The target was ArdA, an antirestriction protein from an unclassified Butyrivibrio, and the sequence may cover just one domain. The site spanned strands, loops and helices, with many acidic side chains set among aromatic and aliphatic ones.

Target sequence: MRKHKIKAIINPLEGIILDDKKILLGMSKSEVISLLGNADIWENCYYYFDSDLAIDFDESDKVQFIDFLGGKNGCIEPYIYGMAAFDSNADDLVEVLKSHNNDRIDYDESGYAYNINEISIGISRESTPEGVQRDIEEMKADGEYDQDYVDSELELARHWATIGMGSPNYYG

Starting nanobody: QVQLVESGGGLVRTGGSLRLSCAASGSNVRISYVKWYRQAPGLQREWIATITPGGRVEYASSVEGRFTGSRENEETVYLYLNNLEPEDTAVYYCEVRLRRSATRYWGQGTQVTVSS

A model of the two together, with the target as the first chain:
């Protein structure tokens, strides 16, 4: 059964809109609590919506990074530049983000994570097409092929699992 | 560096229950996806469950309804094994990926033995 998704808007370098609430970079912990209520807390990070939203604070206890962790099947669908970050095809999101970063990706973790520094956006996923191909080759070498696993991993590779937004220069 | 430890295995009778844990330690450790696998002697490693960063779980059909995964926090996840049968006897492993990392970490495994 599909859950109702909360719509969020990512405004790079500024903050997010979650329903009608604006959570901004540079907000204090008390301002965040006033908007979202009490958090689940682990170390210096606040979690909301079954941990689908994480808010990191800097040394002055101001919002430094806002992270959507739920992926395609989570509670929240974040939009950036009018595009659904999780529901859209992974390559399509990358092209939109690159177009706001002089057609560059500033950091690439073997296809699993990208940083887009001009807009302080990071994305990550659990699988890549190349990783699934290696898994397929290993399964064939072992004499057994698990189609359900492959189908699941391909789906994970086609959609980003997290997207986060940091303060200006968060990634450098 | 990052260390990953599975625990909670043991000997249990048919119909019994166990809670496995997968805990990562290290500086600024934040677990992303966690996959549970098991491997019985002489058999291929079998995927059991995937726990997302938000704590949602997908299960293999062989364990759905009997096993429950959960995420405790950014460092620790659990797998609850209920209504265990002798066929569930295996070494259970977790594979974790940290947020924003391509590196996979595996634990040493924890033995589950289900006696009739």
């Amino acid at each position: 059964m599909r859950k109702h998704k909360i719509k969020a808007i990512i405004n790079p370098l500024e903050g997010i809109i979650l329903d009608d609430k604006k959570i901004l970079l540079g907000m204090s912990k008390s301002e965040v609590i006033s908007l979202l209520g009490n958090a689940d807390i682990w170390e210096n990070c606040y979690y909301y919506f079954d941990s689908d939203l994480a808010i990191d604070f800097d040394e002055s206890d101001k919002v430094q990074f806002i992270d959507f962790l739920g992926g395609k099947n989570g509670c929240i669908e974040p939009y950036i530049y009018g595009m659904a970050a999780f529901d859209s095809n992974a390559d399509d999101l990358v092209e939109v983000l690159k177009s706001h970063n002089n057609d560059r990706i500033d950091y690439d973790e073997s296809g699993y994570a990208y940083n887009i520094n001009e807009i302080s956006i990071g994305i990550s996923r659990e699988s890549t097409p190349e990783g699934v191909q290696r898994d397929i080759e290993e399964m064939k070498a072992d004499g057994e092929y698990d189609q359900d696993y492959v189908d699941s991993e391909l789906e994970l590779a086609r959609h980003w699992a997290t997207i986060g937004m940091g303060s200006p220069n968060y990634y450098g | 560096q990052v260390q990953l430890v599975e625990s909670g295995g043991g000997l249990v009778r048919t119909g019994g229950s166990l809670r496995l844990s997968c805990a990562a330690s290290g500086s600024n450790v934040r677990i992303s996806y966690v996959k549970w696998y098991r491997q019985a002697p002489g058999l291929q490693r079998e995927w059991i469950a995937t726990i997302t960063p938000g704590g949602r779980v997908e299960y293999a059909s062989s364990v759905e309804g009997r096993f429950t995964g959960s995420r405790e926090n950014e460092e620790t996840v659990y797998l609850y094994l209920n209504n265990l049968e002798p066929e569930d006897t295996a070494v259970y492993y977790c594979e974790v990926r940290l947020r924003r990392s391509a590196t996979r970490y595996w634990g040493q495994g924890t033995q589950v033995t289900v006696s009739s």

Residues are numbered sequentially along each chain, not by an antibody scheme. All structures and binding effects here were computed, not measured. Each candidate added swaps to the best nanobody so far, the template, and was compared with it.

The opening candidate was E58->R/A102->L. E58 in CDR2 had grazed the target's N73 and S152, while A102 in CDR3 lay against its E109 and Y112, with a backbone hydrogen bond to E109. Predicted affinity increased, and this became the template. R58 formed salt bridges with the target's E126 and E153 and rested on L156, although the binder's K35 lost its bridge to E153. L102 packed against target A113. A positive charge beside glutamates plausibly helped, but neither swap was tested alone.

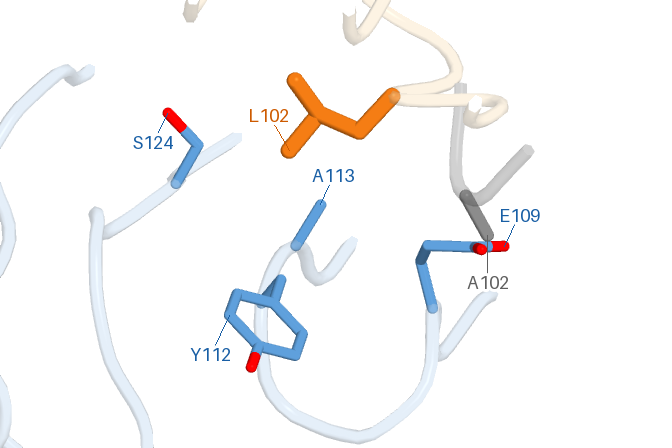
A102->L near target E109, Y112, A113 and S124, with the old side chain gray, the new one orange and target residues blue. These views use one predicted model apiece and draw its polar contacts as dashes; the description keeps to bonds found in a majority of the models.

In P53->T/R99->L, the CDR2 proline had touched target L69, and the CDR3 arginine had bonded to target Y47 and D67. The candidate ranked lower. The pose shifted, with both new residues against L69 and T53 hydrogen bonding to target E126. Losing the salt bridges of binder residues 58 and 99 probably outweighed those gains.

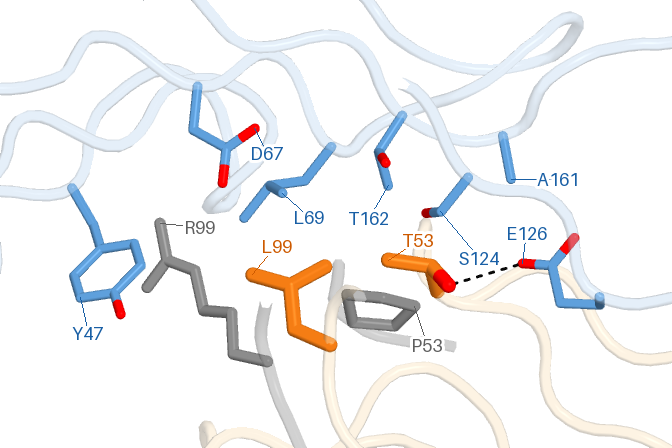
P53->T/R99->L with target Y47, D67, L69, E126 and T162.

R30->S/G54->S replaced a CDR1 arginine that lay on target W42 and paired with D56, and a CDR2 glycine at the edge of target residues 50–52 and L69. Predicted binding was severely impaired, and no reliable pose emerged. Serine at 30 could offer neither the reach nor the charge of arginine, a possible cause.

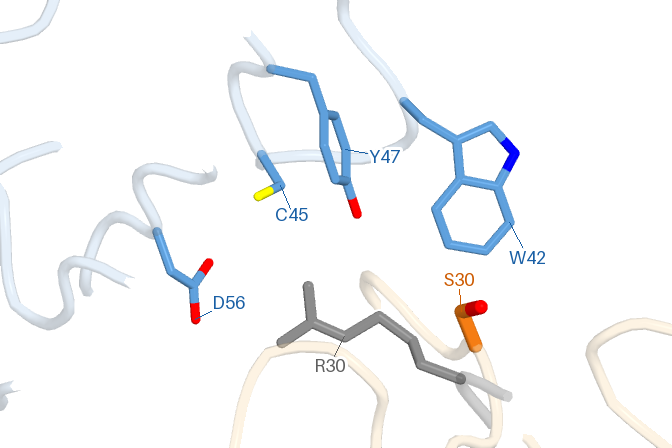
R30->S with target W42, C45, Y47 and D56.

Next came Y33->K/L102->Y. The CDR1 tyrosine had hydrogen bonded to target S124 and leaned on R125 and E126, while L102 met target A113. This was expected to be a far weaker binder, and its placement was uncertain. Losing one ring or crowding in another could each have been responsible.

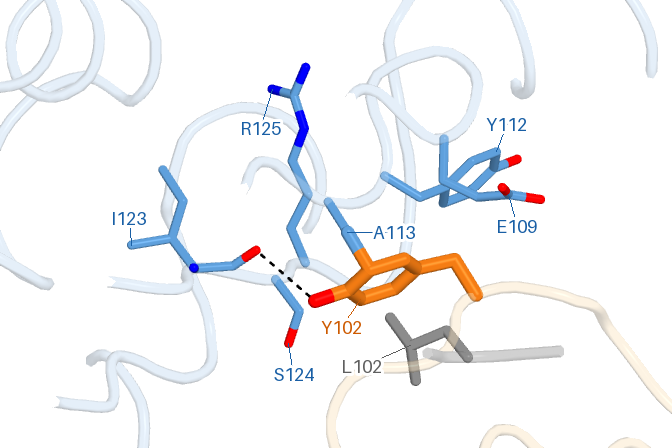
L102->Y with target E109, Y112, A113 and S124.

Y33->R/L102->M changed the same residues, again starting from their contacts around target S124 and A113. The modelled interaction got weaker. R33 touched target E126 without the bond to S124, M102 lay along target E109, S110 and Y112, and the binder's R58 lost its salt bridges. Extra positive charge was apparently not enough, even on this acidic surface.

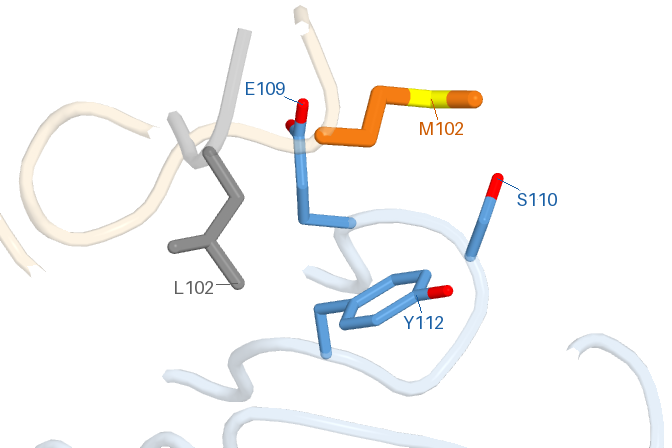
L102->M with target E109, S110 and Y112.

R100->K/T103->R altered CDR3, where R100 had paired with target D56 and both hydrogen bonded to and packed on Y170. T103 had no consistent partner. Predicted affinity increased sharply, making this the template. K100 still lay against Y170, and R103 only brushed target Y107. These sparse contacts did not explain the gain.

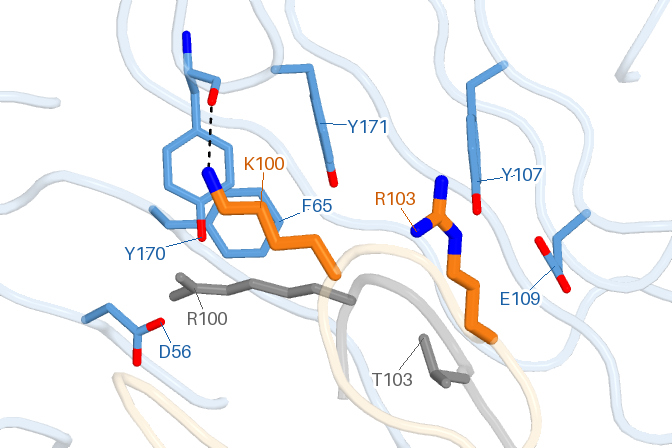
R100->K/T103->R with target D56, Y107, E109, Y170 and Y171.

With R56->T/R104->K, the binder gave up a CDR2 salt bridge to target D52 and changed a CDR3 arginine that hardly reached target E109. It ranked far lower and could not be placed with confidence. Since the swap at 104 was conservative and peripheral, the missing bridge seemed the likelier cause.

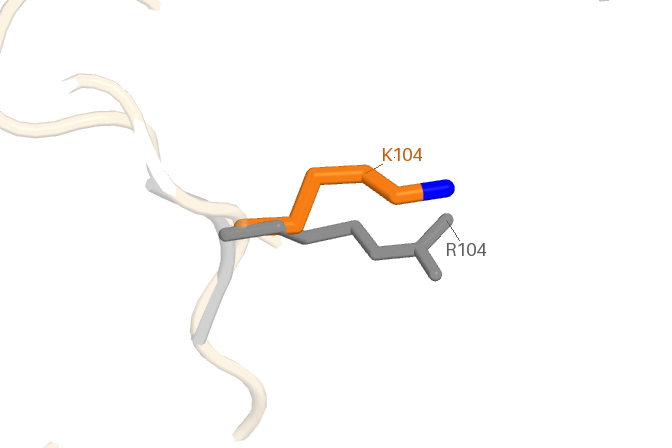
R104->K overlaid on the template's pose, with no target residue near enough to draw.

K35->N/K100->I exchanged a CDR1 lysine hydrogen bonded to the backbone of target E126 and the CDR3 lysine lying on target Y170. The modelled interaction became much weaker. In a different pose, N35 had no steady partner and I100 merely skimmed target A113 and S124. Shorter, neutral side chains may have been unable to hold the original arrangement.

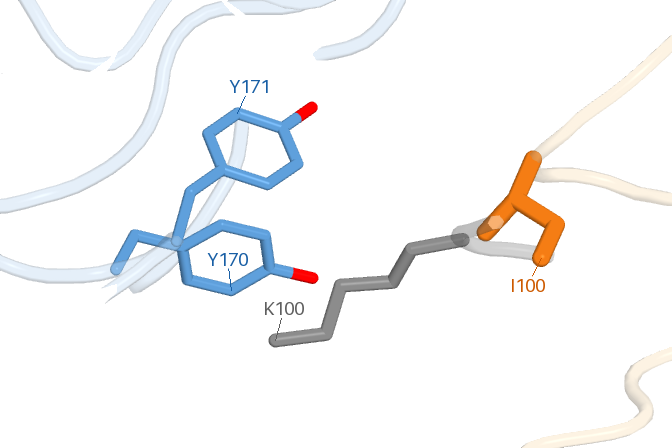
K100->I with target Y170 and Y171.

K100->R/S101->Q restored arginine in place of the lysine on target Y170 and enlarged a CDR3 serine that grazed target Y107. Predicted affinity decreased. R100 touched the target's D56, F65, Y170 and Y171, while Q101 remained marginal, so richer contacts did not mean a better rank. This hinted at a preference for lysine at 100, though glutamine could have been the liability.

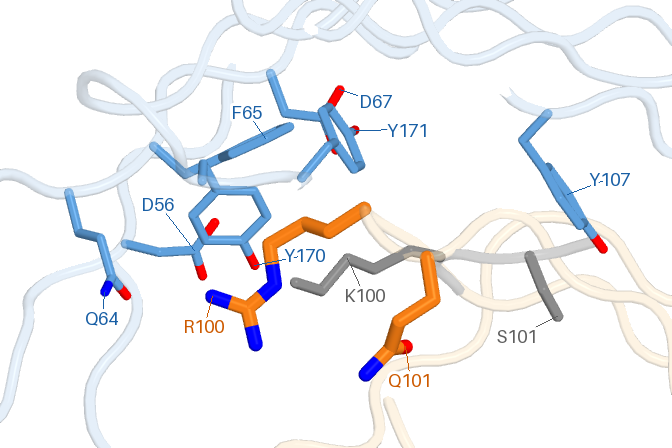
K100->R/S101->Q with target D56, F65, Y107, Y170 and Y171.

In Y33->D/K100->A, the tyrosine had rested on target E126 and A161, and the lysine on target Y170. The pair was predicted to impair binding greatly, leaving no dependable pose. Aspartate would have put a negative charge next to E126, and alanine was probably too short to cover Y170.

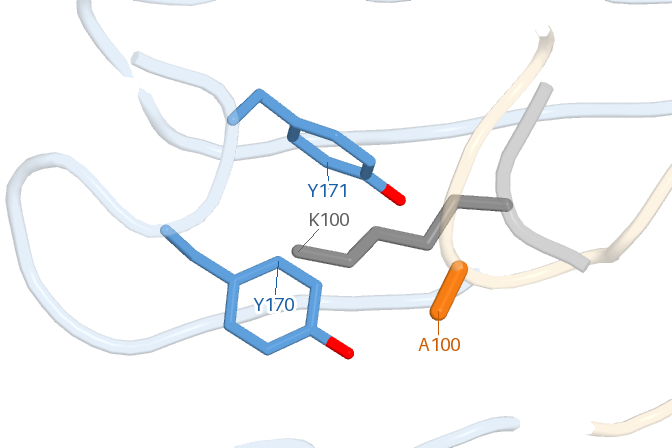
K100->A with target Y170 and Y171.

Y33->M/S101->G replaced that same tyrosine on target E126 and A161, together with the serine near target Y107. The candidate was expected to be a weaker binder. M33 kept E126 but lost A161, and G101 made only glancing contacts. Methionine may have fitted less well than a ring, or glycine may have loosened CDR3.

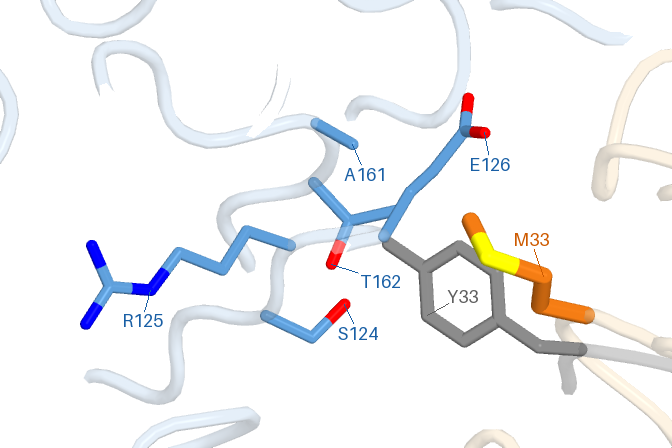
Y33->M with target S124, R125, E126 and A161.

L102->I/R103->H involved the leucine on target A113 and the arginine bordering target Y107. It ranked much lower. I102 packed against both A113 and Y107, and H103 barely reached target E109, so the contacts offered little explanation. Reduced positive charge or isoleucine's branching near the backbone might have mattered.

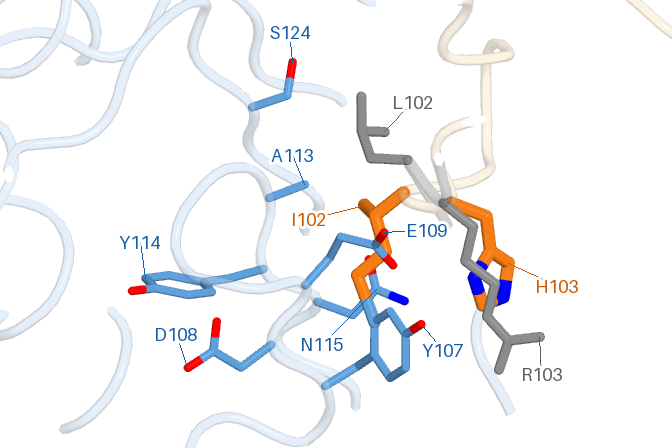
L102->I/R103->H with target Y107, E109 and A113.

G54->S/R104->A changed two lightly engaged residues, the glycine near target D50 and S51 and the arginine near target E109. The modelled interaction got stronger, and both swaps entered the template. S54 nestled against the target's S51 and L69 and hydrogen bonded to D52, while A104 stayed peripheral. The added hydroxyl was the likelier contributor. The result also pointed to R30->S as the problem in the earlier pairing, albeit on a different template.

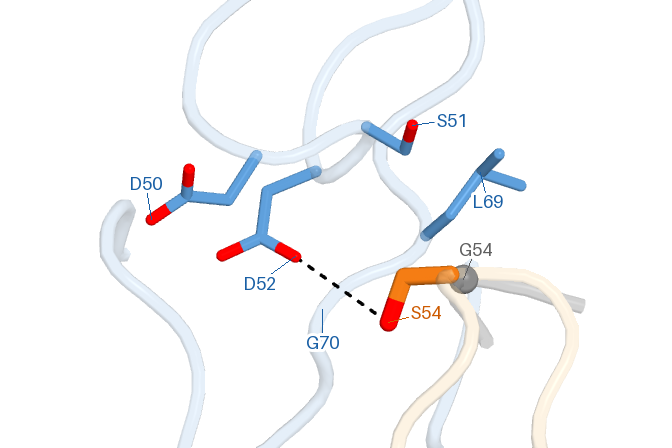
G54->S with target D50, S51, D52 and L69.

Y33->W/R56->I replaced the tyrosine bonded to target S124 and the arginine that paired with target D52 despite lying near the like-charged K3. Predicted affinity decreased steeply, with no trustworthy pose. The D52 bridge could no longer form, and tryptophan may also have been too bulky.

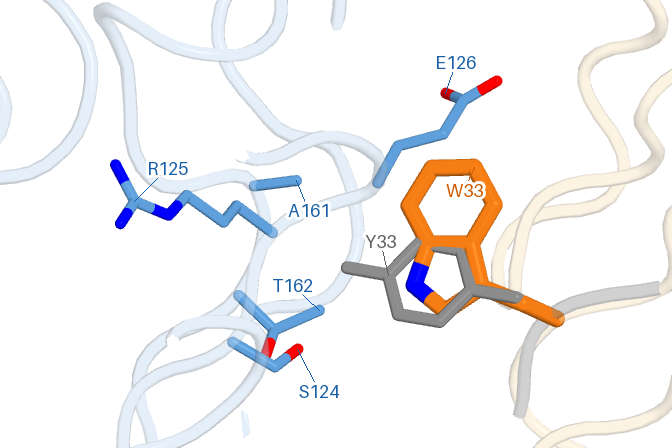
Y33->W overlaid on the template's pose, with target S124, R125, E126 and A161.

For Y33->L/R58->N, the outgoing tyrosine lay along target residues 124–126, and the arginine bridged target E126 and E153 beside L156. A far weaker binder was predicted, and its position was unresolved. Both swaps removed partners of E126, which may have undone that part of the interface.

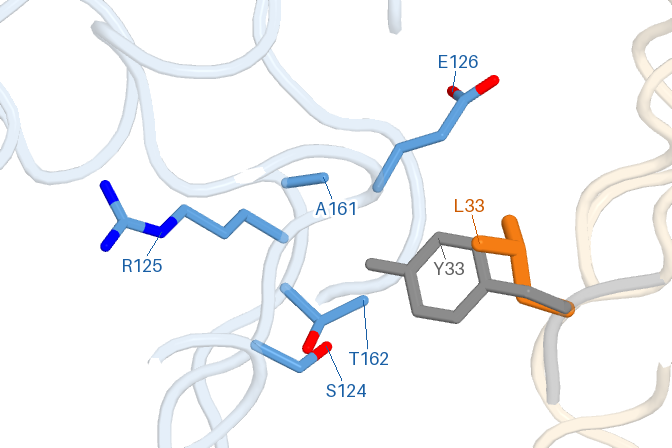
Y33->L overlaid on the template's pose, with target S124, R125, E126 and A161.

R58->F/R99->D exchanged the arginine paired with target E126 and E153 and the one paired with target D56 and D67. The candidate ranked far below the template and lacked a convincing pose. Phenylalanine could not form salt bridges, and aspartate at 99 would likely have repelled the target's own aspartates.

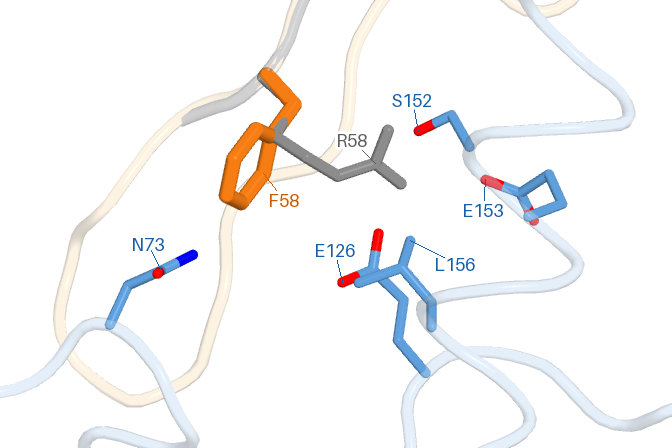
R58->F overlaid on the template's pose, with target N73, E126, E153 and L156.

T50->N/P53->W altered CDR2, where threonine skimmed target E126 and proline sat on target L69. These swaps were predicted to impair binding heavily, and the binder could not be reliably positioned. Tryptophan may have overfilled the space beside L69, though asparagine's part was unknown.

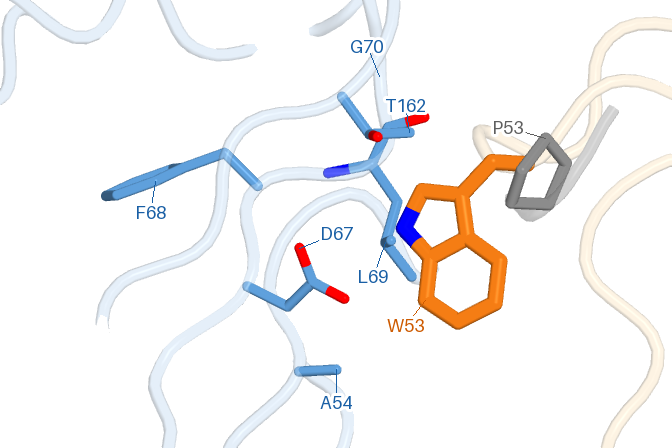
P53->W overlaid on the template's pose, with target D67, F68, L69 and T162.

The best design carried G54->S/E58->R/R100->K/A102->L/T103->R/R104->A. It ranked far above the starting nanobody, with a confidently predicted interface.

Final nanobody: QVQLVESGGGLVRTGGSLRLSCAASGSNVRISYVKWYRQAPGLQREWIATITPSGRVRYASSVEGRFTGSRENEETVYLYLNNLEPEDTAVYYCEVRLRKSLRAYWGQGTQVTVSS

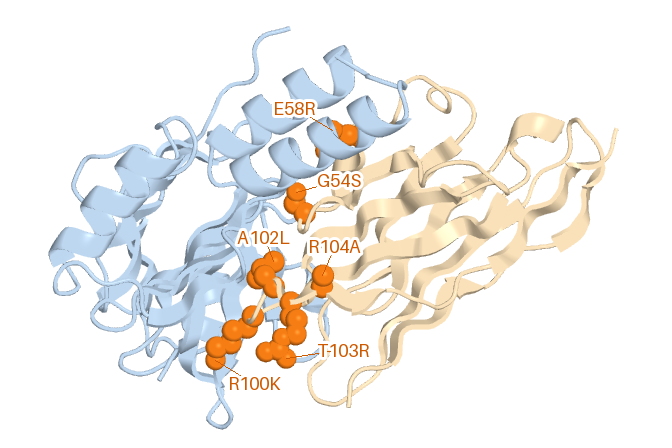
The final complex, with the target pale blue, the binder pale orange and side chains changed from the start as orange spheres.

Overall, the predictions favored long, positive side chains placed at the target's acids: binder R30 and R99 at D56, R99 also at D67, R56 at D52, R58 at E126 and E153, and K35 at E153. Elsewhere they favored the binder's Y33 along target residues 124–126, compact P53 and S54 beside target L69, K100 on target Y170 and Y171, L102 against target A113 and S124, and R103 by target E109. Position 104 did not need a charge.

The predictions argued against neutralizing those salt bridges, adding acids at 33 or 99, or putting large rings at 53 or 102. Every candidate that replaced Y33 also ranked lower. Because swaps always came in pairs, these preferences remained inferences about any single position.